The target is a muconolactone isomerase domain-containing protein from Pseudomonadota. The site is a helical face together with the loop and strand that follow it, and the binder is a 119-residue nanobody. All structures and outcomes described here are model predictions, and none comes from an experiment.

Target sequence: MEFLVRLEFAFPDEETKNAIVAAERDAGNALQEQGVLLRIWRDPGQPANWTLWKAADATEFHTIFSGLPAFPYFRNVRIHPLASHPIDPGHQV

Starting nanobody: QVQLQESGGGLVQSGGSLRLSCAASRNDSSYILDGWYRQAPGNQRELVASIFPDGSTFYVDSVKGRFTISRDIAENTVYLQMNSLNPEDTAVYYCKGLELEGGKAVQYWGKGTQVTVSS

In silico complex, binder last:
């Protein structure tokens, strides 16, 4: 399955932000290399991003997602599970 | 070490309601309760509902509109209100928590509470 996610970040202070951002970047890069984090976009003009994820189901997705270093600071999280479409069948698992 | 305790399970008739609670043994900012899972006999444990740090929620399709997850931050307690229960909801229900250490989240599970829905 694929999961389309929009989220925002809110860190309480600069010290917390500095401690987490490097780890979050490393985790994101590792997930891209594993084929789990497929795409990421900045939401223009907003303190937000969109991400596209691949996981077997919602349970696997949530286990990975809730393990991210920045998870405690995620805000306005919206998750959209997606099914395959006949026009684009070749990227589904 | 953090301990999670679920409560509120039991036997209920189809169409009935239950409210589950999960409390952590510690109440500090390094620990976050994040959701409910369930496991029926012979199945893998599956996500039911999650609650994010800002209180936003996610529900799997099979429970949308029937279940409501909520959290009391002051009491470090997460709740699952289950309405319109049907026999397919019969399972052991687990809460999950996260402890944050050095930019890494460590996951903890509760002991579970049985929910049985009779026809």

Residues are numbered sequentially along each chain, not by an antibody scheme. In the starting complex, CDR2 places Phe52 against target His62, Phe65, Phe71, Val77 and Ile79, and Phe58 against target Ile79 and Pro81. Between them, binder Asp54 meets the target loop at Arg75 and Asn76. Framework residues Tyr37 and Leu47 rest on the target helix around Thr59, CDR1 touches target Phe71 and Pro72, and CDR3 reaches from target Thr63 to Pro72. This design is the initial running best.

The first mutant, S50D/S56R/L98I, is strongly disfavored by the calculation. In the starting binder, Ser50 lies against target His62, Ser56 grazes target Asn76 and Val77, and Leu98 covers target Ser66 and Phe71. The mutant cannot be placed reliably on the target. Two new charges where small serines sat may be hard to accommodate, but the effects of the three edits cannot be separated.

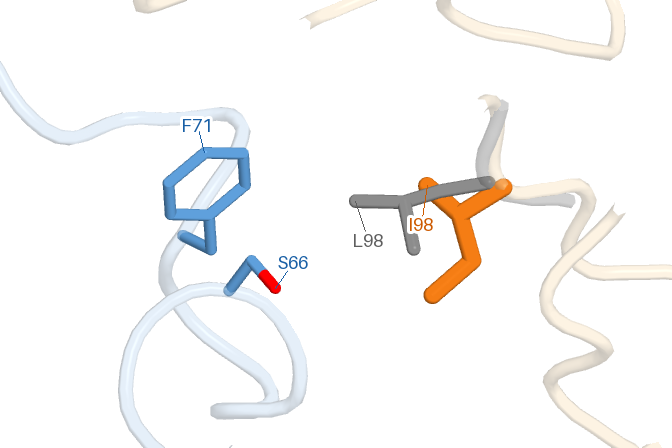
L98I beside target Ser66 and Phe71, with the mutant laid onto the earlier pose, the old side chain in gray, the new one in orange and target residues in blue. Dashes in these pictures mark polar contacts in a single prediction; the text counts only contacts that most of the models share.

P53L performs about as well as the running best in silico and is not kept. Binder Pro53 rests on target Phe71 and Pro72, whereas leucine contacts target Tyr73 and forms a main-chain hydrogen bond with Pro72. The pose shifts: binder Tyr37 gains a hydrogen bond to target Ser66 and CDR1 gains packing, while binder Leu47 leaves target Thr59 and binder Phe52 leaves target His62. The gains and losses appear to cancel.

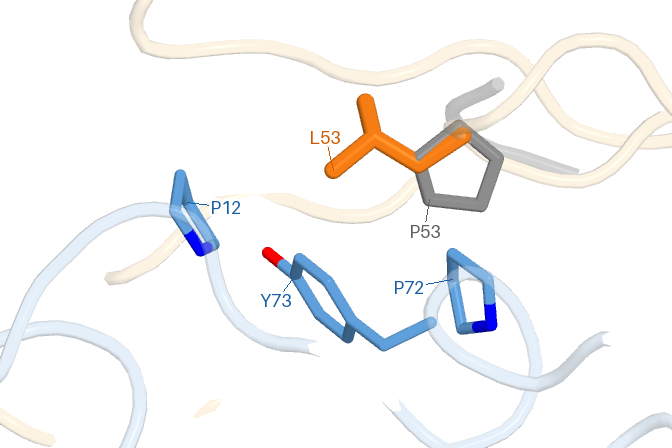
P53L near target Pro12, Pro72 and Tyr73, with the old binder laid onto the new pose.

D54N underperforms the running best. Binder Asp54 lies against target Arg75 and hydrogen-bonds to the backbone of target Asn76, and with asparagine the pose becomes uncertain. Because the amide is nearly the same size as the carboxylate, the likely loss is the negative charge, which makes a stronger hydrogen-bond acceptor and complements the nearby arginine.

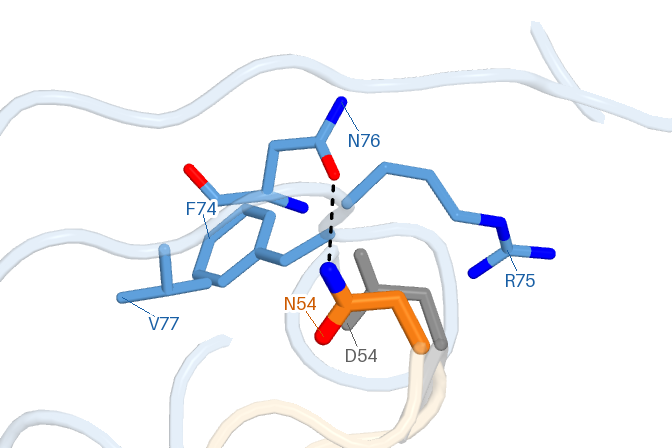
D54N beside target Phe74, Arg75, Asn76 and Val77.

The calculation heavily disfavors S50I/D54M. No dependable pose remains to compare with the old contacts at target His62, Arg75 and Asn76. Methionine cannot reproduce the hydrogen bonding of binder Asp54, and a branched isoleucine may crowd the target histidine, so either edit could contribute.

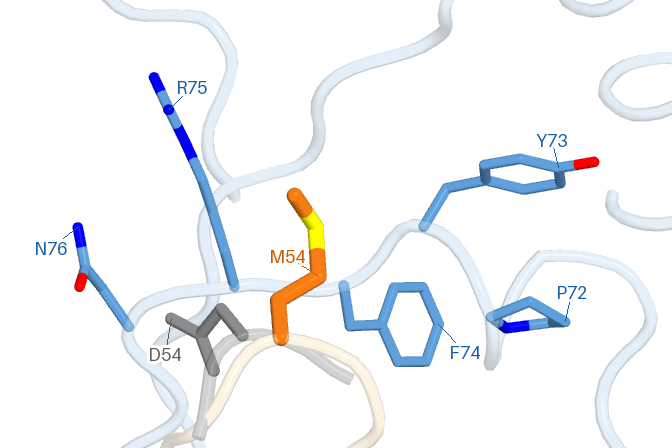
D54M beside the target segment from Pro72 to Asn76.

P53K/L100I outperforms the starting design in silico and becomes the running best. Binder Lys53 gives up the proline's packing on target Phe71 and Pro72 and sits near the like charge of target Arg75, while Ile100 keeps the leucine's contact with target Pro72. Elsewhere, binder Phe58 gains contact with target Ala58, and binder Gln107 loses its hydrogen bond to target Thr63. These contacts do not readily explain the improvement, and neither edit can be credited alone.

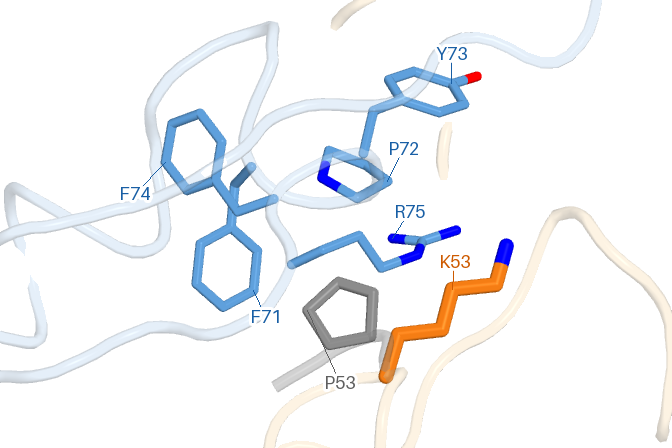
P53K beside the target segment from Phe71 to Arg75.

F58I underperforms by a wide margin. The ring of binder Phe58 spans target Ala58 on the helix and Ile79 and Pro81 on the strand, and the mutant has no well-defined placement. Isoleucine is also hydrophobic, so the result suggests that this patch needs the reach or flat surface of the ring.

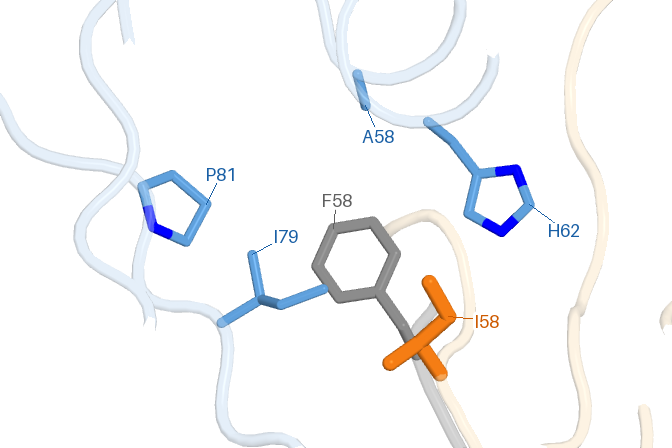
F58I among target Ala58, His62, Ile79 and Pro81.

F52A/D54L is sharply disfavored by the calculation. Alanine removes the ring that binder Phe52 sets among target Phe65, Phe71, Val77 and Ile79, and leucine removes the carboxylate that faces the target Asn76 backbone. The complex is no longer predicted with confidence, plausibly because a hydrophobic anchor and a polar one disappear together.

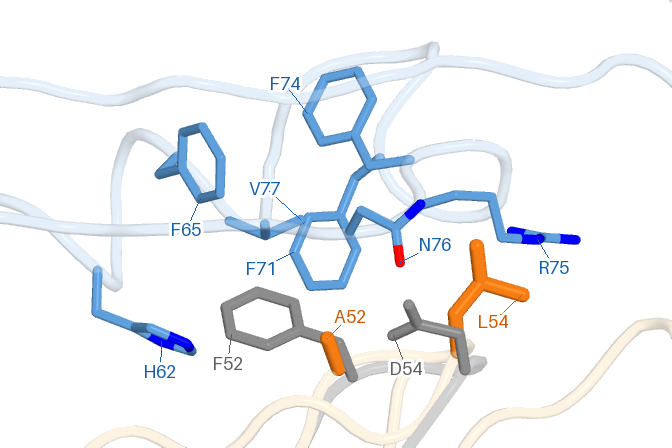
F52A and D54L laid onto the earlier pose, near target Phe65, Phe71, Arg75, Asn76 and Val77.

The calculation favors Q107H, which is carried forward. In the running best, Gln107 of CDR3 only brushes target Ser66. Histidine lies against that serine and hydrogen-bonds to its backbone. A compact, polar ring probably suits this part of the helix better than a flexible amide, since it offers a packing surface as well as a hydrogen-bonding group.

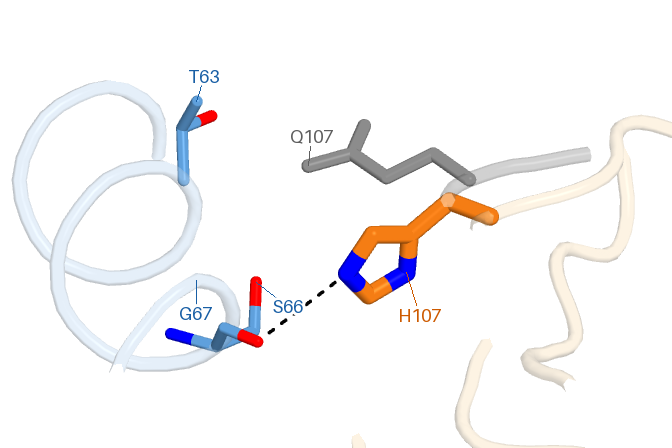
Q107H beside target Thr63, Ser66 and Gly67.

In silico, F52L/D54L/I100S greatly underperforms the new running best. The edits shrink the side chain in the target's hydrophobic patch around Phe65 and Phe71, remove the carboxylate by target Asn76, and replace the isoleucine on target Pro72 with a small polar residue. No reliable pose results, and the loss cannot be assigned to any one change.

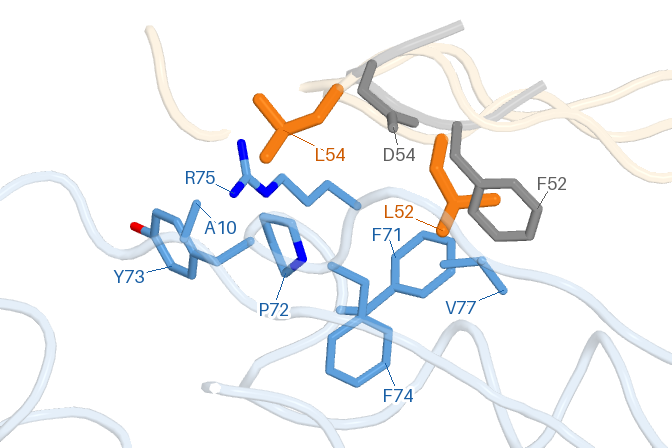
F52L and D54L near target Phe71, Pro72, Arg75 and Val77.

S56I/L98D/H107K is disfavored by the calculation. Binder Ser56 by now hydrogen-bonds to the backbone of target Val77, which isoleucine merely skims. Binder Asp98 makes no lasting contact where leucine met target Phe71, and Lys107 exchanges the histidine's hold on target Ser66 for a glancing touch on Thr63. All three positions lose contact, so each may share in the decline.

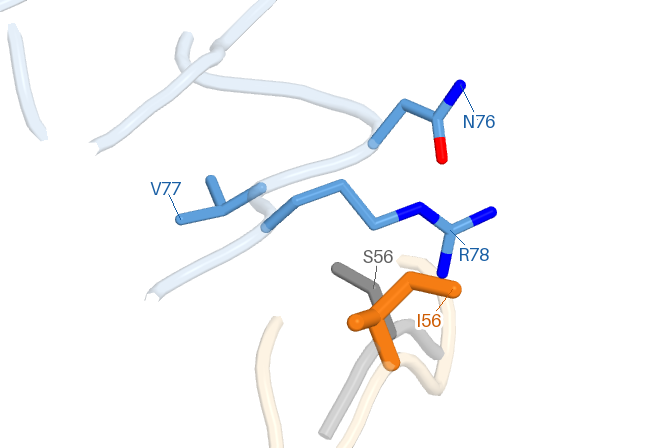
S56I beside target Asn76, Val77 and Arg78.

With K53Y/D54N, the design underperforms severely. Binder Lys53 and Asp54 both lean on target Arg75 in the running best, and the mutant's position is unresolved. D54N was already unfavorable alone in an earlier background, so it is a likely contributor, while the effect of the tyrosine is unknown.

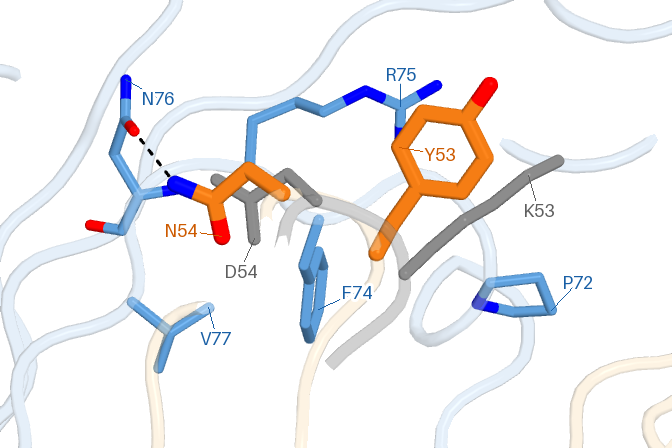
D54N and K53Y near target Pro72, Phe74, Arg75, Asn76 and Val77.

The calculation also strongly disfavors D54N/S56L. Binder Asp54 and Ser56 hydrogen-bond to the backbone of consecutive target residues, Asn76 and Val77. Leucine has no hydroxyl and asparagine no charge, so the lack of a trustworthy pose may reflect a weakened hold on this loop.

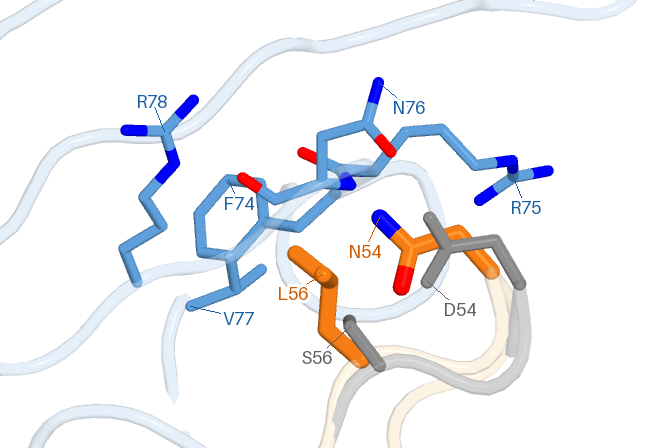
D54N and S56L laid onto the earlier pose, beside the target segment from Phe74 to Arg78.

F58V/K96S falls far below the running best in silico. Binder Lys96 makes only marginal contact with target Ser66 at this stage, whereas Phe58 covers target Ala58, Ile79 and Pro81. As with F58I, the mutant lacks a settled pose. This is consistent with a need for the ring, although a cost from K96S is not excluded.

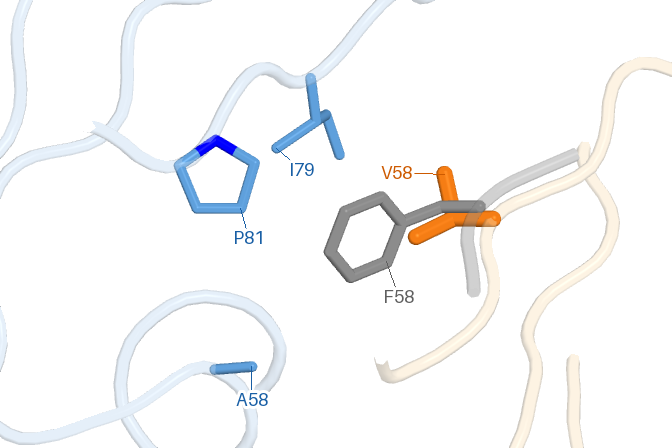
F58V beside target Ala58, Ile79 and Pro81.

F52S/K96S is heavily disfavored by the calculation. A small hydroxyl side chain replaces the ring that contacts target Phe65, Phe71, Val77 and Ile79, and the binder cannot be positioned with confidence. Serine is a poor match for such a nonpolar surface, but the accompanying K96S again prevents a clean attribution.

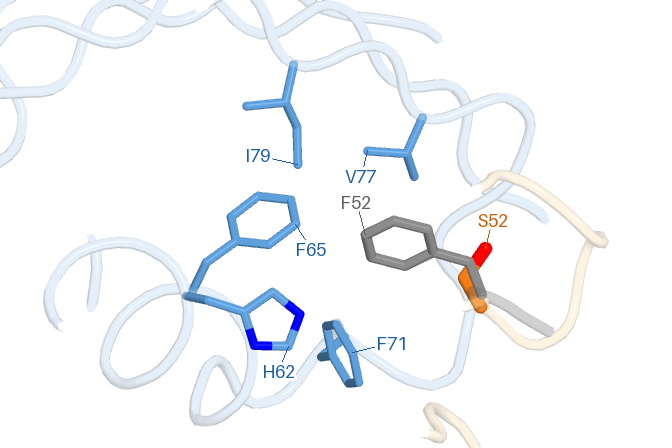
F52S laid onto the earlier pose, among target His62, Phe65, Phe71, Val77 and Ile79.

K53W/D54W underperforms by a large margin. Adjacent tryptophans replace the two charged binder residues that meet target Arg75, and no credible pose emerges. Their bulk may be excessive for this part of CDR2, though losing the Asp54 carboxylate could account for much of the effect.

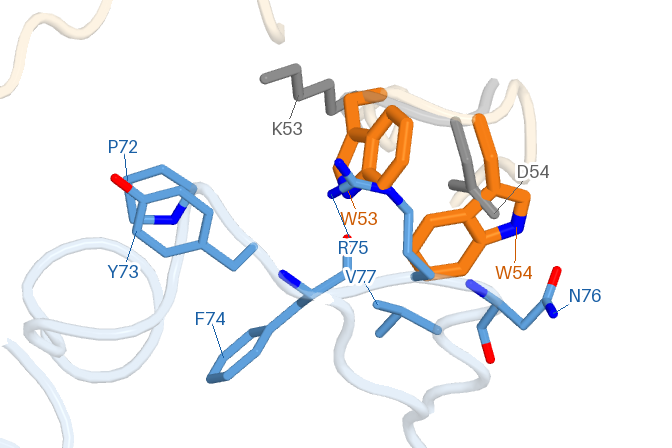
D54W and K53W laid onto the earlier pose, beside the target segment from Pro72 to Val77.

L98T/G103S is favored by the calculation and becomes the running best. In CDR3, Thr98 retains contact with target Phe71, and Ser103, like the glycine, only grazes the surface near target Pro69. Binder Asp34, Ser56 and Ile100 gain packing on target Phe71, Asn76 and Pro69, respectively, while binder His107 loses its hydrogen bond to target Ser66. Threonine may let its neighbors settle closer while still offering the target ring a methyl group, which aspartate lacked, but neither edit is tested alone.

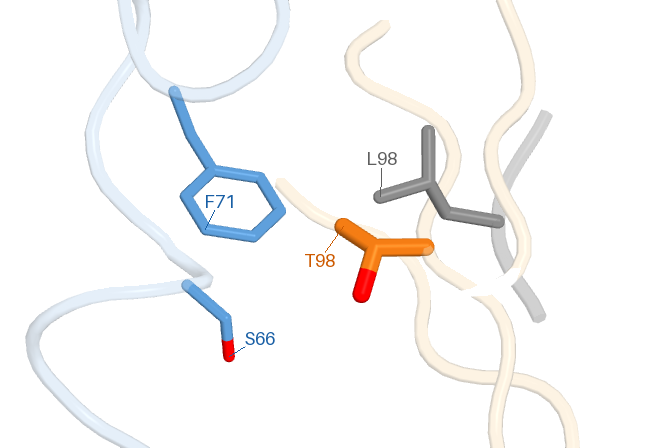
L98T beside target Ser66 and Phe71.

S29F/A105G underperforms in silico. Position 29 in CDR1 has no persistent target contact with either side chain. In CDR3, the packing of Ala105 on target Gly67 gives way to a main-chain hydrogen bond, and binder His107 gains one to the backbone of target Thr63. The added bonds do not explain the decline, which might come from the lost methyl group, a more flexible loop or the phenylalanine away from the interface.

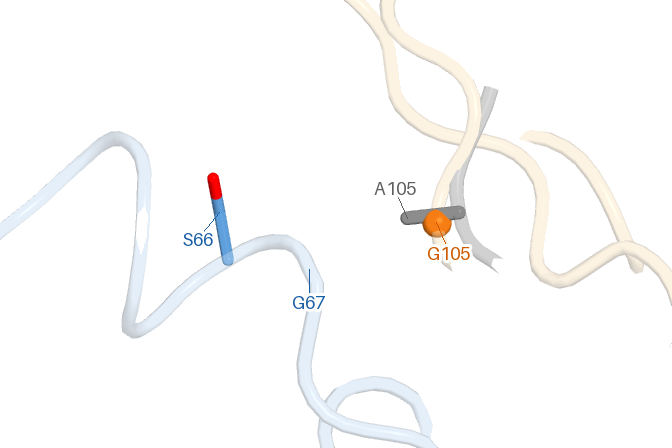
A105G beside target Ser66 and Gly67.

I32L/L33I/S103G outperforms the running best and is kept. In CDR1, Leu32 meets target Phe71 as isoleucine did, and position 33 stays out of steady contact. Binder position 103 returns to glycine and still lightly touches target Ala23 and Pro69, while binder Ser50 loses its packing on target His62. The contacts offer no clear reason for the gain, although a subtle change in CDR1 shape is possible.

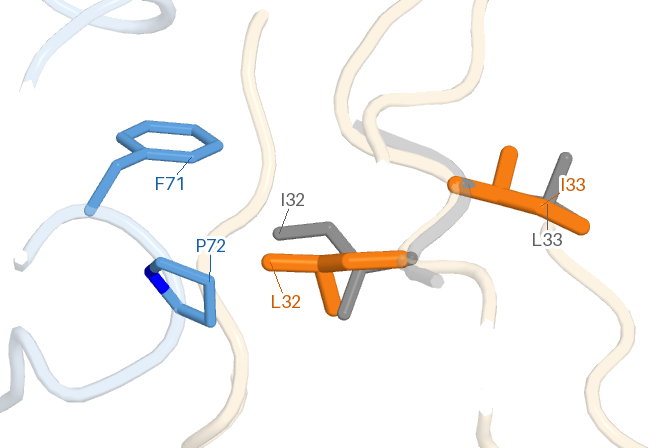
I32L and L33I with target Phe71 and Pro72.

This mutant is the best design overall, and the calculation favors it strongly over the start, with a confidently predicted interface. It carries I32L, L33I, P53K, L98T, L100I and Q107H.

Final nanobody: QVQLQESGGGLVQSGGSLRLSCAASRNDSSYLIDGWYRQAPGNQRELVASIFKDGSTFYVDSVKGRFTISRDIAENTVYLQMNSLNPEDTAVYYCKGTEIEGGKAVHYWGKGTQVTVSS

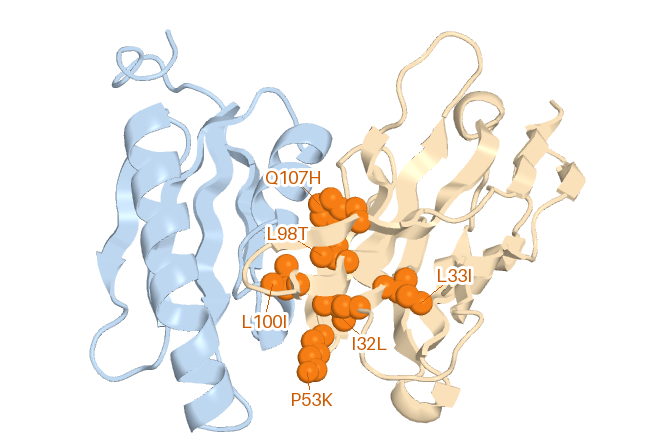
The whole final complex, with the target in pale blue, the binder in pale orange and the side chains that differ from the start as orange spheres.

Against this target, the predictions favor a binder anchored by CDR2. Binder Phe58 bridges target Ala58, Ile79 and Pro81, and Asp54 presents a carboxylate to the target loop at Arg75 and Asn76. Single edits support both choices. An aromatic ring at binder position 52, set among target Phe65, Phe71, Val77 and Ile79, and a small hydroxyl side chain at 56, facing the target Val77 backbone, also appear preferred, though that evidence comes from combined edits. Binder Leu47 packs along the target helix, where Ser50 and Lys96 of the binder hydrogen-bond to target His62 and Ser66.

Around this core, the predictions favor modest changes: aliphatic side chains at binder positions 32 and 100 against target Phe71 and Pro72, a compact uncharged residue at 98, and histidine at 107 against target Ser66. Binder position 53 tolerates proline, leucine or lysine. The predictions argue against replacing either CDR2 phenylalanine with a smaller residue, against neutralizing Asp54 even with asparagine, and, less certainly, against larger or charged side chains at binder positions 50 and 56.